# Recognizing an acidic surface on the glycine cleavage H protein

A surface that mixes carboxylates with exposed hydrocarbon makes two demands on a binder. Its nonpolar side chains offer a patch to cover, but the acids beside them give up water reluctantly and need polar partners in return. The glycine cleavage system H protein of Ectocarpus presents such a surface on its strands and loops. The binder here is a 69-residue miniprotein with two helices joined by a lysine-rich loop.

Target sequence: MASVAVARFSGALRSGAAVRTMRAFTGPSPSLARTGWLAAGAGNKRCMSTVYAESHEYLTVEGDTAKVGITAFAAKALGDVVFVDLPEVGDELEAGDSFGSVESVKAASDVYSPASGEVLEVNEALTESPGILNEDPMGKGWFIKIKMTEPAPDTLMDPAAYETHCEDSA

Starting binder: QNLVDRMIDRMIEVITRVIPKAMAKAAAAAKRKKKKGKKKKRKGFSMADLIRTILKIMPNFYKILLRKL

Predicted starting complex, target first:
């Protein structure tokens, strides 16, 4: 009964619904052949990927450098931020090390580096105006930029896994 | 307890946590400079540094308090 009416109307009408489901089903196999060739041929440095720690830090990797901060979920949970403590340029960090802290009107939290590396830059604008973290945590509210000394740990989550993590934690 | 009292208590709590960290950081930095060679030596954490740290934190609490009133 469900296969007769529903599949016909939703699937055929626009192709959009069919395209949506087709994209989901093409799963693991195609990534082997297409993605590998595309990455070799593109010539552009568009390999920016964001992975997440369980403690709500993000790592946006571009080449051998990465930007570290806290997610919008974490910023919302903290509330109005009043102070951010960050390391100095040249400090060396190991994955899982606390490099700084965030103080808000209702809580304090240490911030942990998702990856090992040397601090290249510190966001001075954030330390001068901590409220940036409440406004744009994933953009202007970055904490540090590091030169990674090791690949990002396998334990870090992709965006989909992180979203599930936040739902389970709520 | 009213909003103002809670905000003052929280601010004191933040300052109390931040000052020792700043002192420890300054002490670590002083040791690093000794190790790498001789730089002119000044005290690690001064009264001016203390005041500067407090003046960094207090206005942020004040702005938030004004929004809630």
């Amino acid at each position: 009964m469900a296969s007769v009416a529903v599949a016909r109307f939703s699937g055929a009408l626009r192709s959009g619904a069919a395209v949506r489901t087709m994209r989901a089903f093409t799963g693991p196999s195609p990534s082997l052949a297409r993605t590998g060739w595309l990455a070799a041929g593109a010539g552009n440095k568009r390999c920016m990927s964001t992975v997440y720690a369980e403690s709500h830090e993000y790592l946006t990797v571009e080449g051998d450098t990465a930007k570290v901060g806290i997610t919008a979920f974490a910023a919302k949970a903290l509330g109005d931020v009043v102070f951010v403590d960050l390391p100095e340029v040249g400090d060396e960090l190991e994955a899982g090390d606390s490099f700084g802290s965030v103080e808000s009107v209702k809580a304090a939290s240490d911030v942990y580096s998702p990856a090992s590396g040397e601090v290249l830059e510190v966001n001075e604008a954030l330390t001068e105006s901590p409220g940036i973290l409440n406004e744009d945590p994933m953009g202007k509210g970055w904490f540090i930029k590091i030169k990674m000394t090791e690949p990002a740990p396998d334990t870090l989550m992709d965006p989909a896994a992180y979203e599930t993590h936040c739902e389970d934690s709520a | 307890q009213n909003l103002v009292d809670r905000m003052i208590d929280r601010m004191i709590e933040v300052i109390t946590r931040v000052i020792p960290k700043a002192m420890a950081k300054a002490a670590a930095a002083a040791k690093r400079k000794k190790k790498k060679g001789k730089k002119k030596k000044r005290k690690g954490f001064s009264m001016a540094d203390l005041i500067r740290t407090i003046l960094k934190i207090m206005p942020n609490f004040y702005k938030i308090l004004l929004r809630k009133l």

Every structure and every effect on binding described here comes from computation, not measurement.

At the start, the binder's helix 1 runs past target residues E103, F83 and D85, while helix 2 meets the target's F83, V82, V105 and D80. Each mutant is compared with the parent, the best design up to that point. Mutated positions always belong to the binder.

## Helix 1 and the connecting loop

The first mutant is D5->E + K40->H. Neither D5, early in helix 1, nor K40, in the loop, keeps a lasting contact with the target. Predicted binding is improved, and this mutant becomes the parent. The new side chains also stay clear of the target, so contacts do not explain the gain. Glutamate suits a helix better than aspartate and may steady the fold, but the two mutations cannot be judged separately.

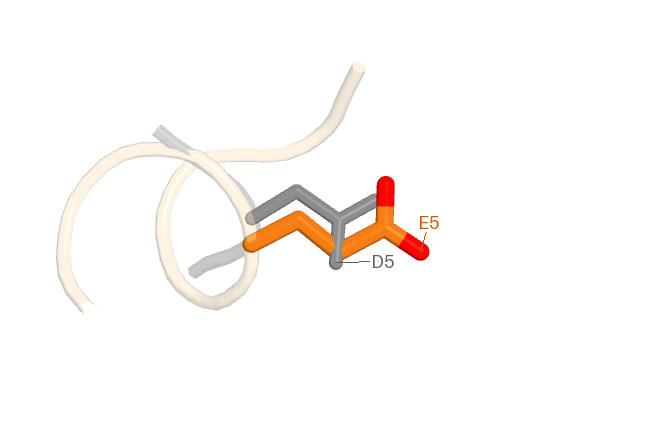
D5->E, with no target residue near enough to draw; in all close-ups the old side chain is gray, the new one orange and target residues blue. Throughout, dashed lines are the polar contacts of just the one model drawn; only those that persist from model to model count as bonds in the text.

K41->P alters the next loop residue, a lysine with no regular partner on the target. Predicted binding is unchanged, and the parent stays. Proline finds no partner either, which suggests that this spot tolerates both a stiffer backbone and the loss of a charge.

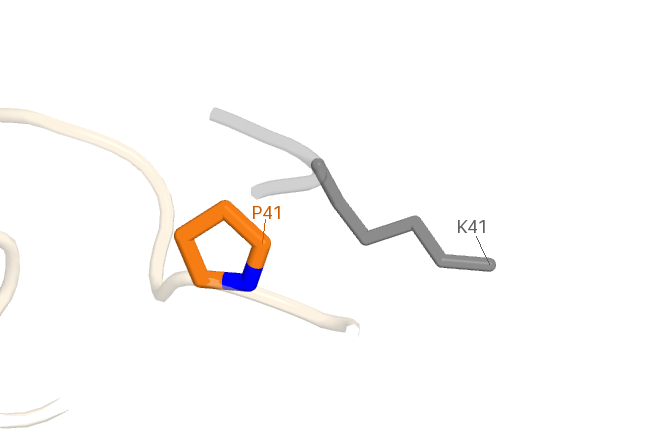
K41->P, with the old binder overlaid on the new pose and no target residue close enough to show.

## The helices around the target's V105

F61->L + K68->Y changes two positions in helix 2. F61 rests against the target's V82 and V105, while K68 only grazes its D80. Predicted binding is greatly reduced, and the mutant is discarded. The complex cannot be modelled with confidence, so new contacts cannot be assigned. Leucine may cover the valines less well than a phenyl ring, and tyrosine removes a positive charge near an acid; either could contribute.

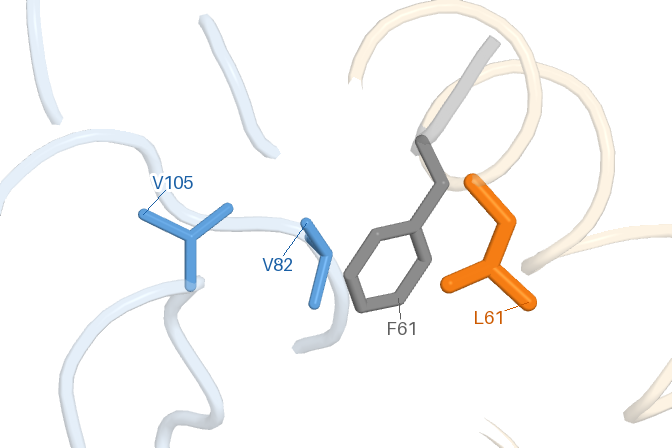
F61->L beside the target's V82 and V105.

In P20->R + K31->A, both original residues lie in helix 1 without engaging the target. The pair improves predicted binding and is carried forward. R20 and A31 form no lasting contacts, and the binder's K25 even loses its hydrogen bond to the backbone of target L86. The benefit may lie within the helix, since proline interrupts backbone hydrogen bonding and both arginine and alanine favor helical structure. Neither mutation is tested alone.

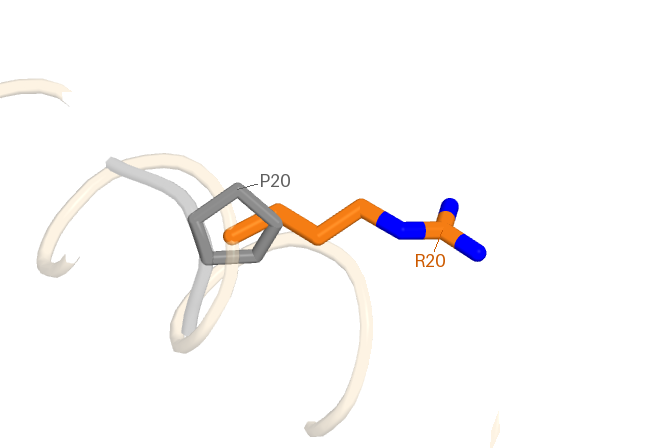
P20->R, with no target residue within drawing range.

Next comes R10->K + K68->M. R10, in helix 1, forms a salt bridge with the target's E103, donates hydrogen bonds to the backbone of S104, V105 and A107, and lies against V105 and A107. K68 brushes target D80. There is a large reduction in predicted binding, so the parent is retained.

K10 keeps only the nonpolar contact with V105, and M68 has no steady partner. A new contact between the binder's V18 and target E103 does not compensate. The likely lesson is that equal charge does not make lysine a substitute for arginine, whose flat guanidinium group can reach several acceptors at once. The loss of K68 may also contribute.

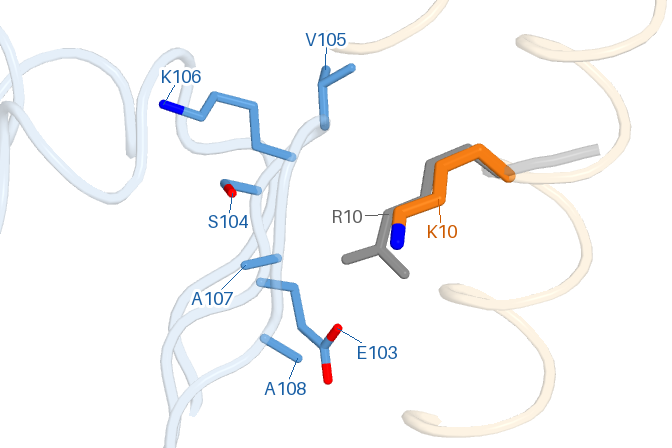
R10->K beside the target segment from E103 to A108, including S104, V105 and A107.

## Around the target's F83 and S101

P59->E replaces a proline in helix 2 that does not itself engage the target. Predicted binding is improved, and E59 joins the parent. The glutamate makes no lasting contact, but the binder's T53 now settles against target F83. Removing the proline plausibly lets the helix take a more regular shape and present its binding face better. The effect appears indirect, since an added acid has no obvious attraction to this acidic site.

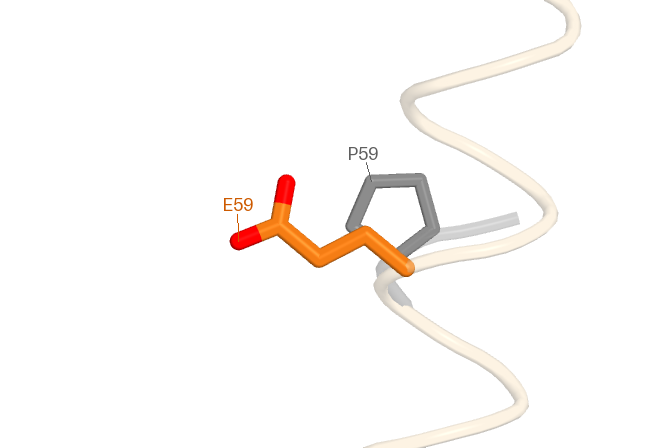
P59->E, with no target residue near enough to appear.

V4->T + G37->K combines a position early in helix 1 with one in the loop, both out of steady contact with the target. This leaves predicted binding unchanged, and neither mutation is kept. The replacements are just as unengaged. Extra positive charge seems to offer little when it has no particular acid to pair with.

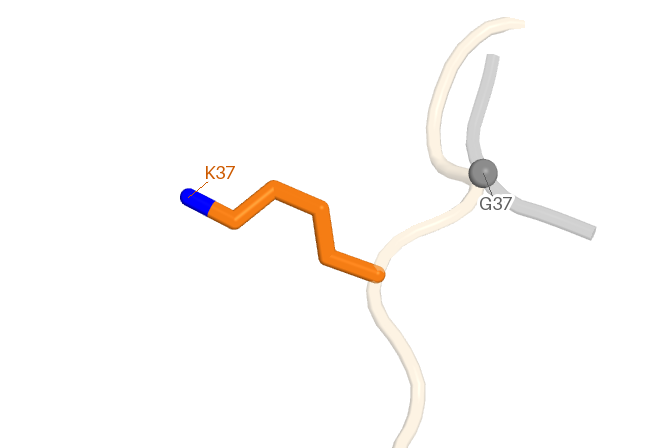
G37->K, with the old binder superimposed on the new pose and no target residue in range.

T53->F changes the helix 2 threonine that now touches the target's F83. Predicted binding is reduced, and T53 stays. The new ring still meets F83, but gains no other partner. Two aromatic rings pair well only with suitable space and orientation, and this position may have room only for a smaller side chain.

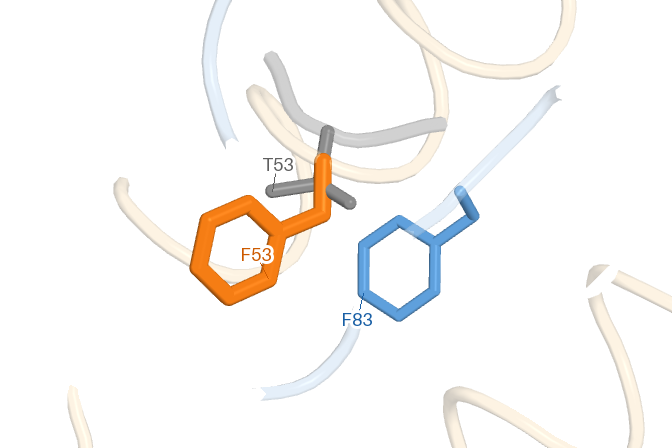
T53->F next to the target's F83.

The mutant K21->R + K36->G alters a helix 1 lysine that hydrogen-bonds to target S101, along with a loop lysine that has no partner. Predicted binding is unchanged, so the parent stands. R21 keeps the hydrogen bond and adds a salt bridge to target D110, while G36 stays out of contact. An exposed ion pair may gain little over the hydration it replaces.

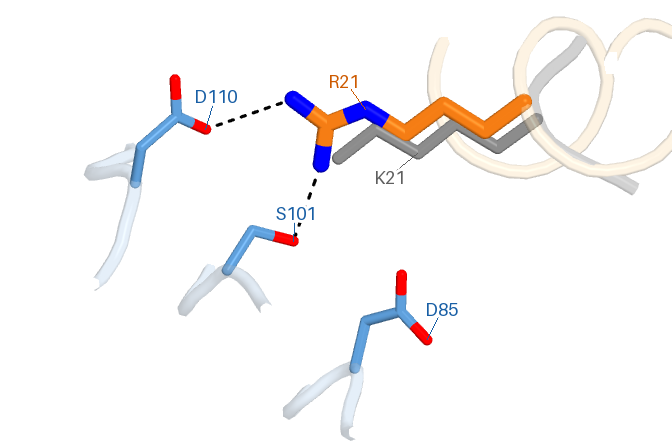
K21->R among the target's D85, S101 and D110.

## The nonpolar patch at the target's V82 and V105

F61->W is a single mutation of the ring that lies against the target's V82 and V105. It sharply reduces predicted binding and is not adopted. Tryptophan still touches both valines, but the binder's M7 loses the contact it makes with V105 in the parent. The larger ring probably crowds the place where the two helices meet the target.

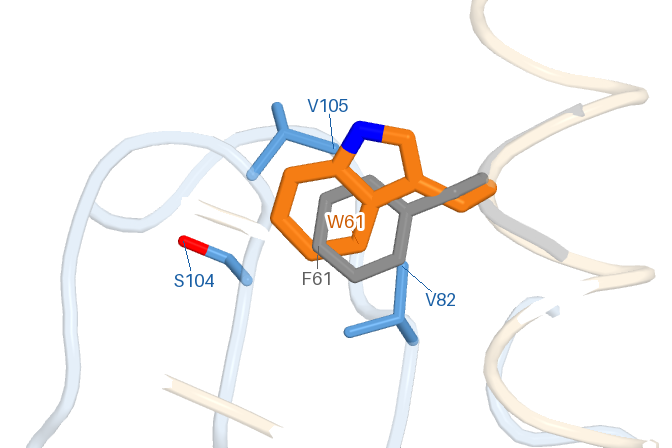
F61->W with the target's V82, S104 and V105.

F61->M puts a flexible chain in place of the same ring between target V82 and V105. Predicted binding is reduced, though less than with tryptophan, and the parent keeps F61. Methionine reaches V82 but no longer V105. Taken with the tryptophan result, this suggests that nonpolar character is not enough: phenylalanine seems to have the shape to span both valines without disturbing its neighbors.

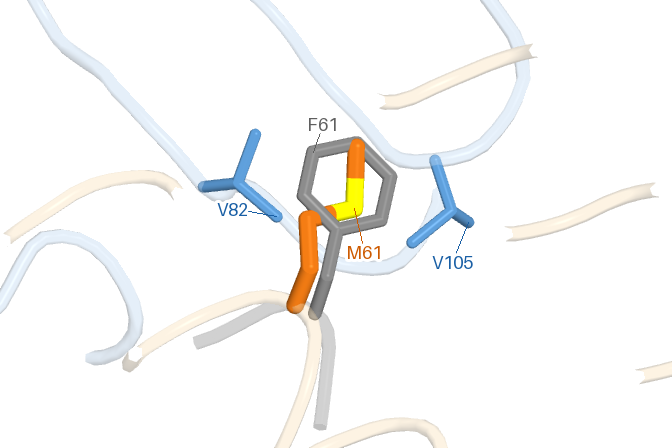
F61->M alongside the target's V82 and V105.

A29->N + R32->A concerns the far end of helix 1, where neither residue holds on to the target. With this pair predicted binding is unchanged, and the parent is kept. N29 and A32 also remain free of the target, consistent with a stretch that has little direct part in recognition.

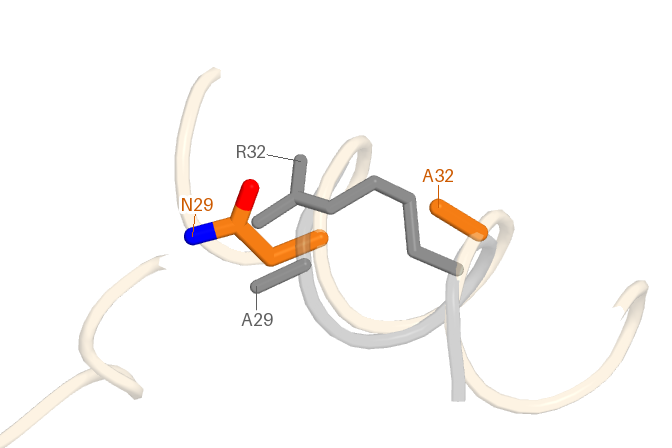
A29->N + R32->A, with no target residue close enough to draw.

I64->K changes a helix 2 residue that lies against both V105 and D80 of the target. Predicted binding is greatly reduced, and the mutation is dropped. Lysine touches the same residues but forms no salt bridge with D80, and the binder's R67 loses its own bridge to that acid. Isoleucine's branched hydrocarbon probably suits the valine surface, whereas lysine brings a charge that is costly to shield from water. A nearby acid does not necessarily call for a base.

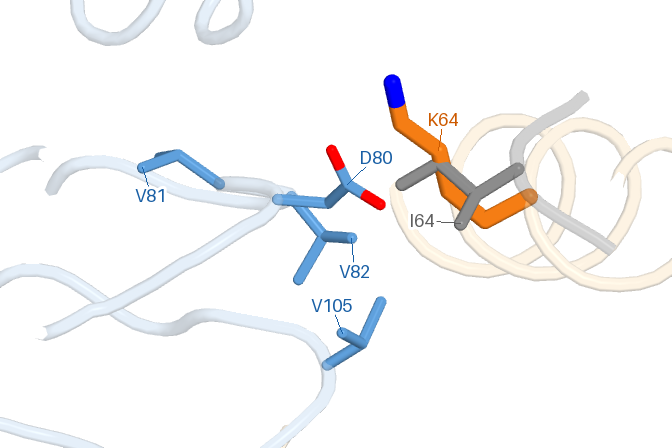
I64->K amid the target's D80, V81, V82 and V105.

## The polar rim

N2->S + K21->R pairs a mutation near the N terminus, where N2 has no target partner, with the exchange of the lysine bonded to target S101. Predicted binding is unchanged, and the parent remains. S2 makes no steady contact, while R21 again reaches both S101 and D110 on the target, without evident benefit.

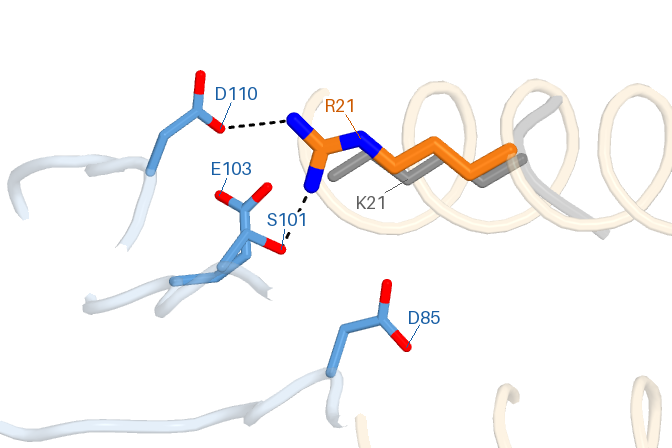
K21->R near the target's D85, S101, E103 and D110.

K21->R + K63->N replaces that same partner of target S101 together with a helix 2 lysine that is not engaged. Once more predicted binding is unchanged, and neither mutation is carried forward. N63 has no lasting contact, and R21 repeats its hydrogen bond to S101 and salt bridge to D110. The same result with three different companions suggests that lysine and arginine serve about equally well at position 21.

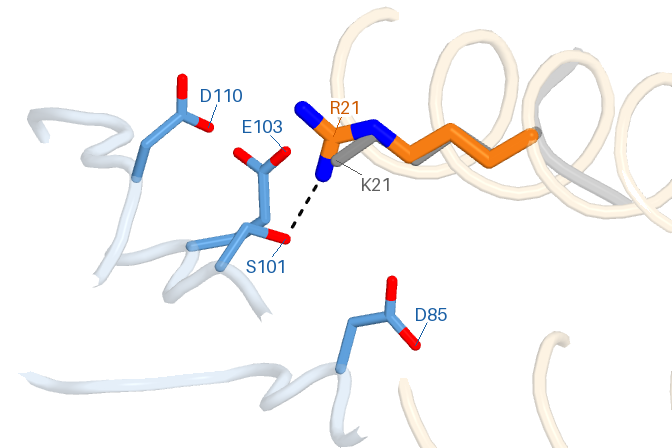
K21->R with the target's S101 and D110, as well as D85 and E103.

R67->K changes an arginine near the end of helix 2 that forms a salt bridge with target D80. The mutation leaves predicted binding unchanged, so R67 is retained. K67 has no steady contact with the target. This bridge therefore seems dispensable, and its loss alone is unlikely to explain the effect of I64->K.

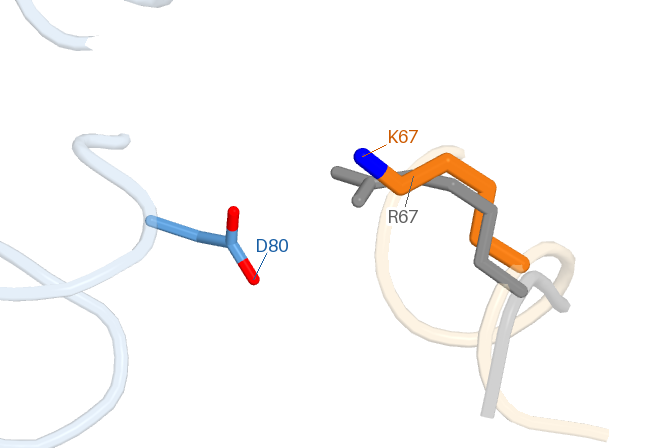
R67->K beside the target's D80.

## The assembled interface

The best design overall carries D5->E + K40->H + P20->R + K31->A + P59->E.

Final binder: QNLVERMIDRMIEVITRVIRKAMAKAAAAAARKKKKGKKHKRKGFSMADLIRTILKIMENFYKILLRKL

Its predicted binding is greatly improved over the start, and its interface is modelled with confidence. None of the five new residues makes a steady contact with the target, so they probably act through the binder's shape. Several unmutated residues have gained partners: M7 touches target V105, T53 touches F83, R42 pairs with E88 and D91, K56 with E128, and K68 with D80.

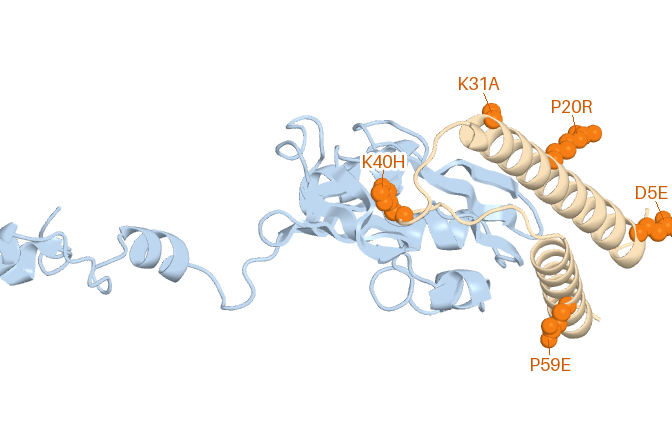
The final complex, with the target in pale blue, the binder in pale orange and the side chains that differ from the start as orange spheres.

## What this target asks of a binder

The predictions favor a closely fitted nonpolar center. The binder's F61 spans target V82 and V105, and I64 and M7 also cover V105. Target F83 is met by the binder's V18, I57 and T53, with threonine preferred to phenylalanine at 53. Tryptophan or methionine at 61 and lysine at 64 are best avoided.

Beside this center, the models favor keeping arginine at binder position 10, where it engages target E103 and the neighboring backbone, although its replacement is tested only together with K68->M. The binder's R17 and K25 pair with target E103 and D85, and N60 hydrogen-bonds to the backbone of V82, but these positions are untested. At 21 and 67, either lysine or arginine serves, and one salt bridge more or less makes little predicted difference.

Finally, the predictions favor helices free of internal proline, most clearly at position 59, so that the side chains facing the target are likely to be held where they fit.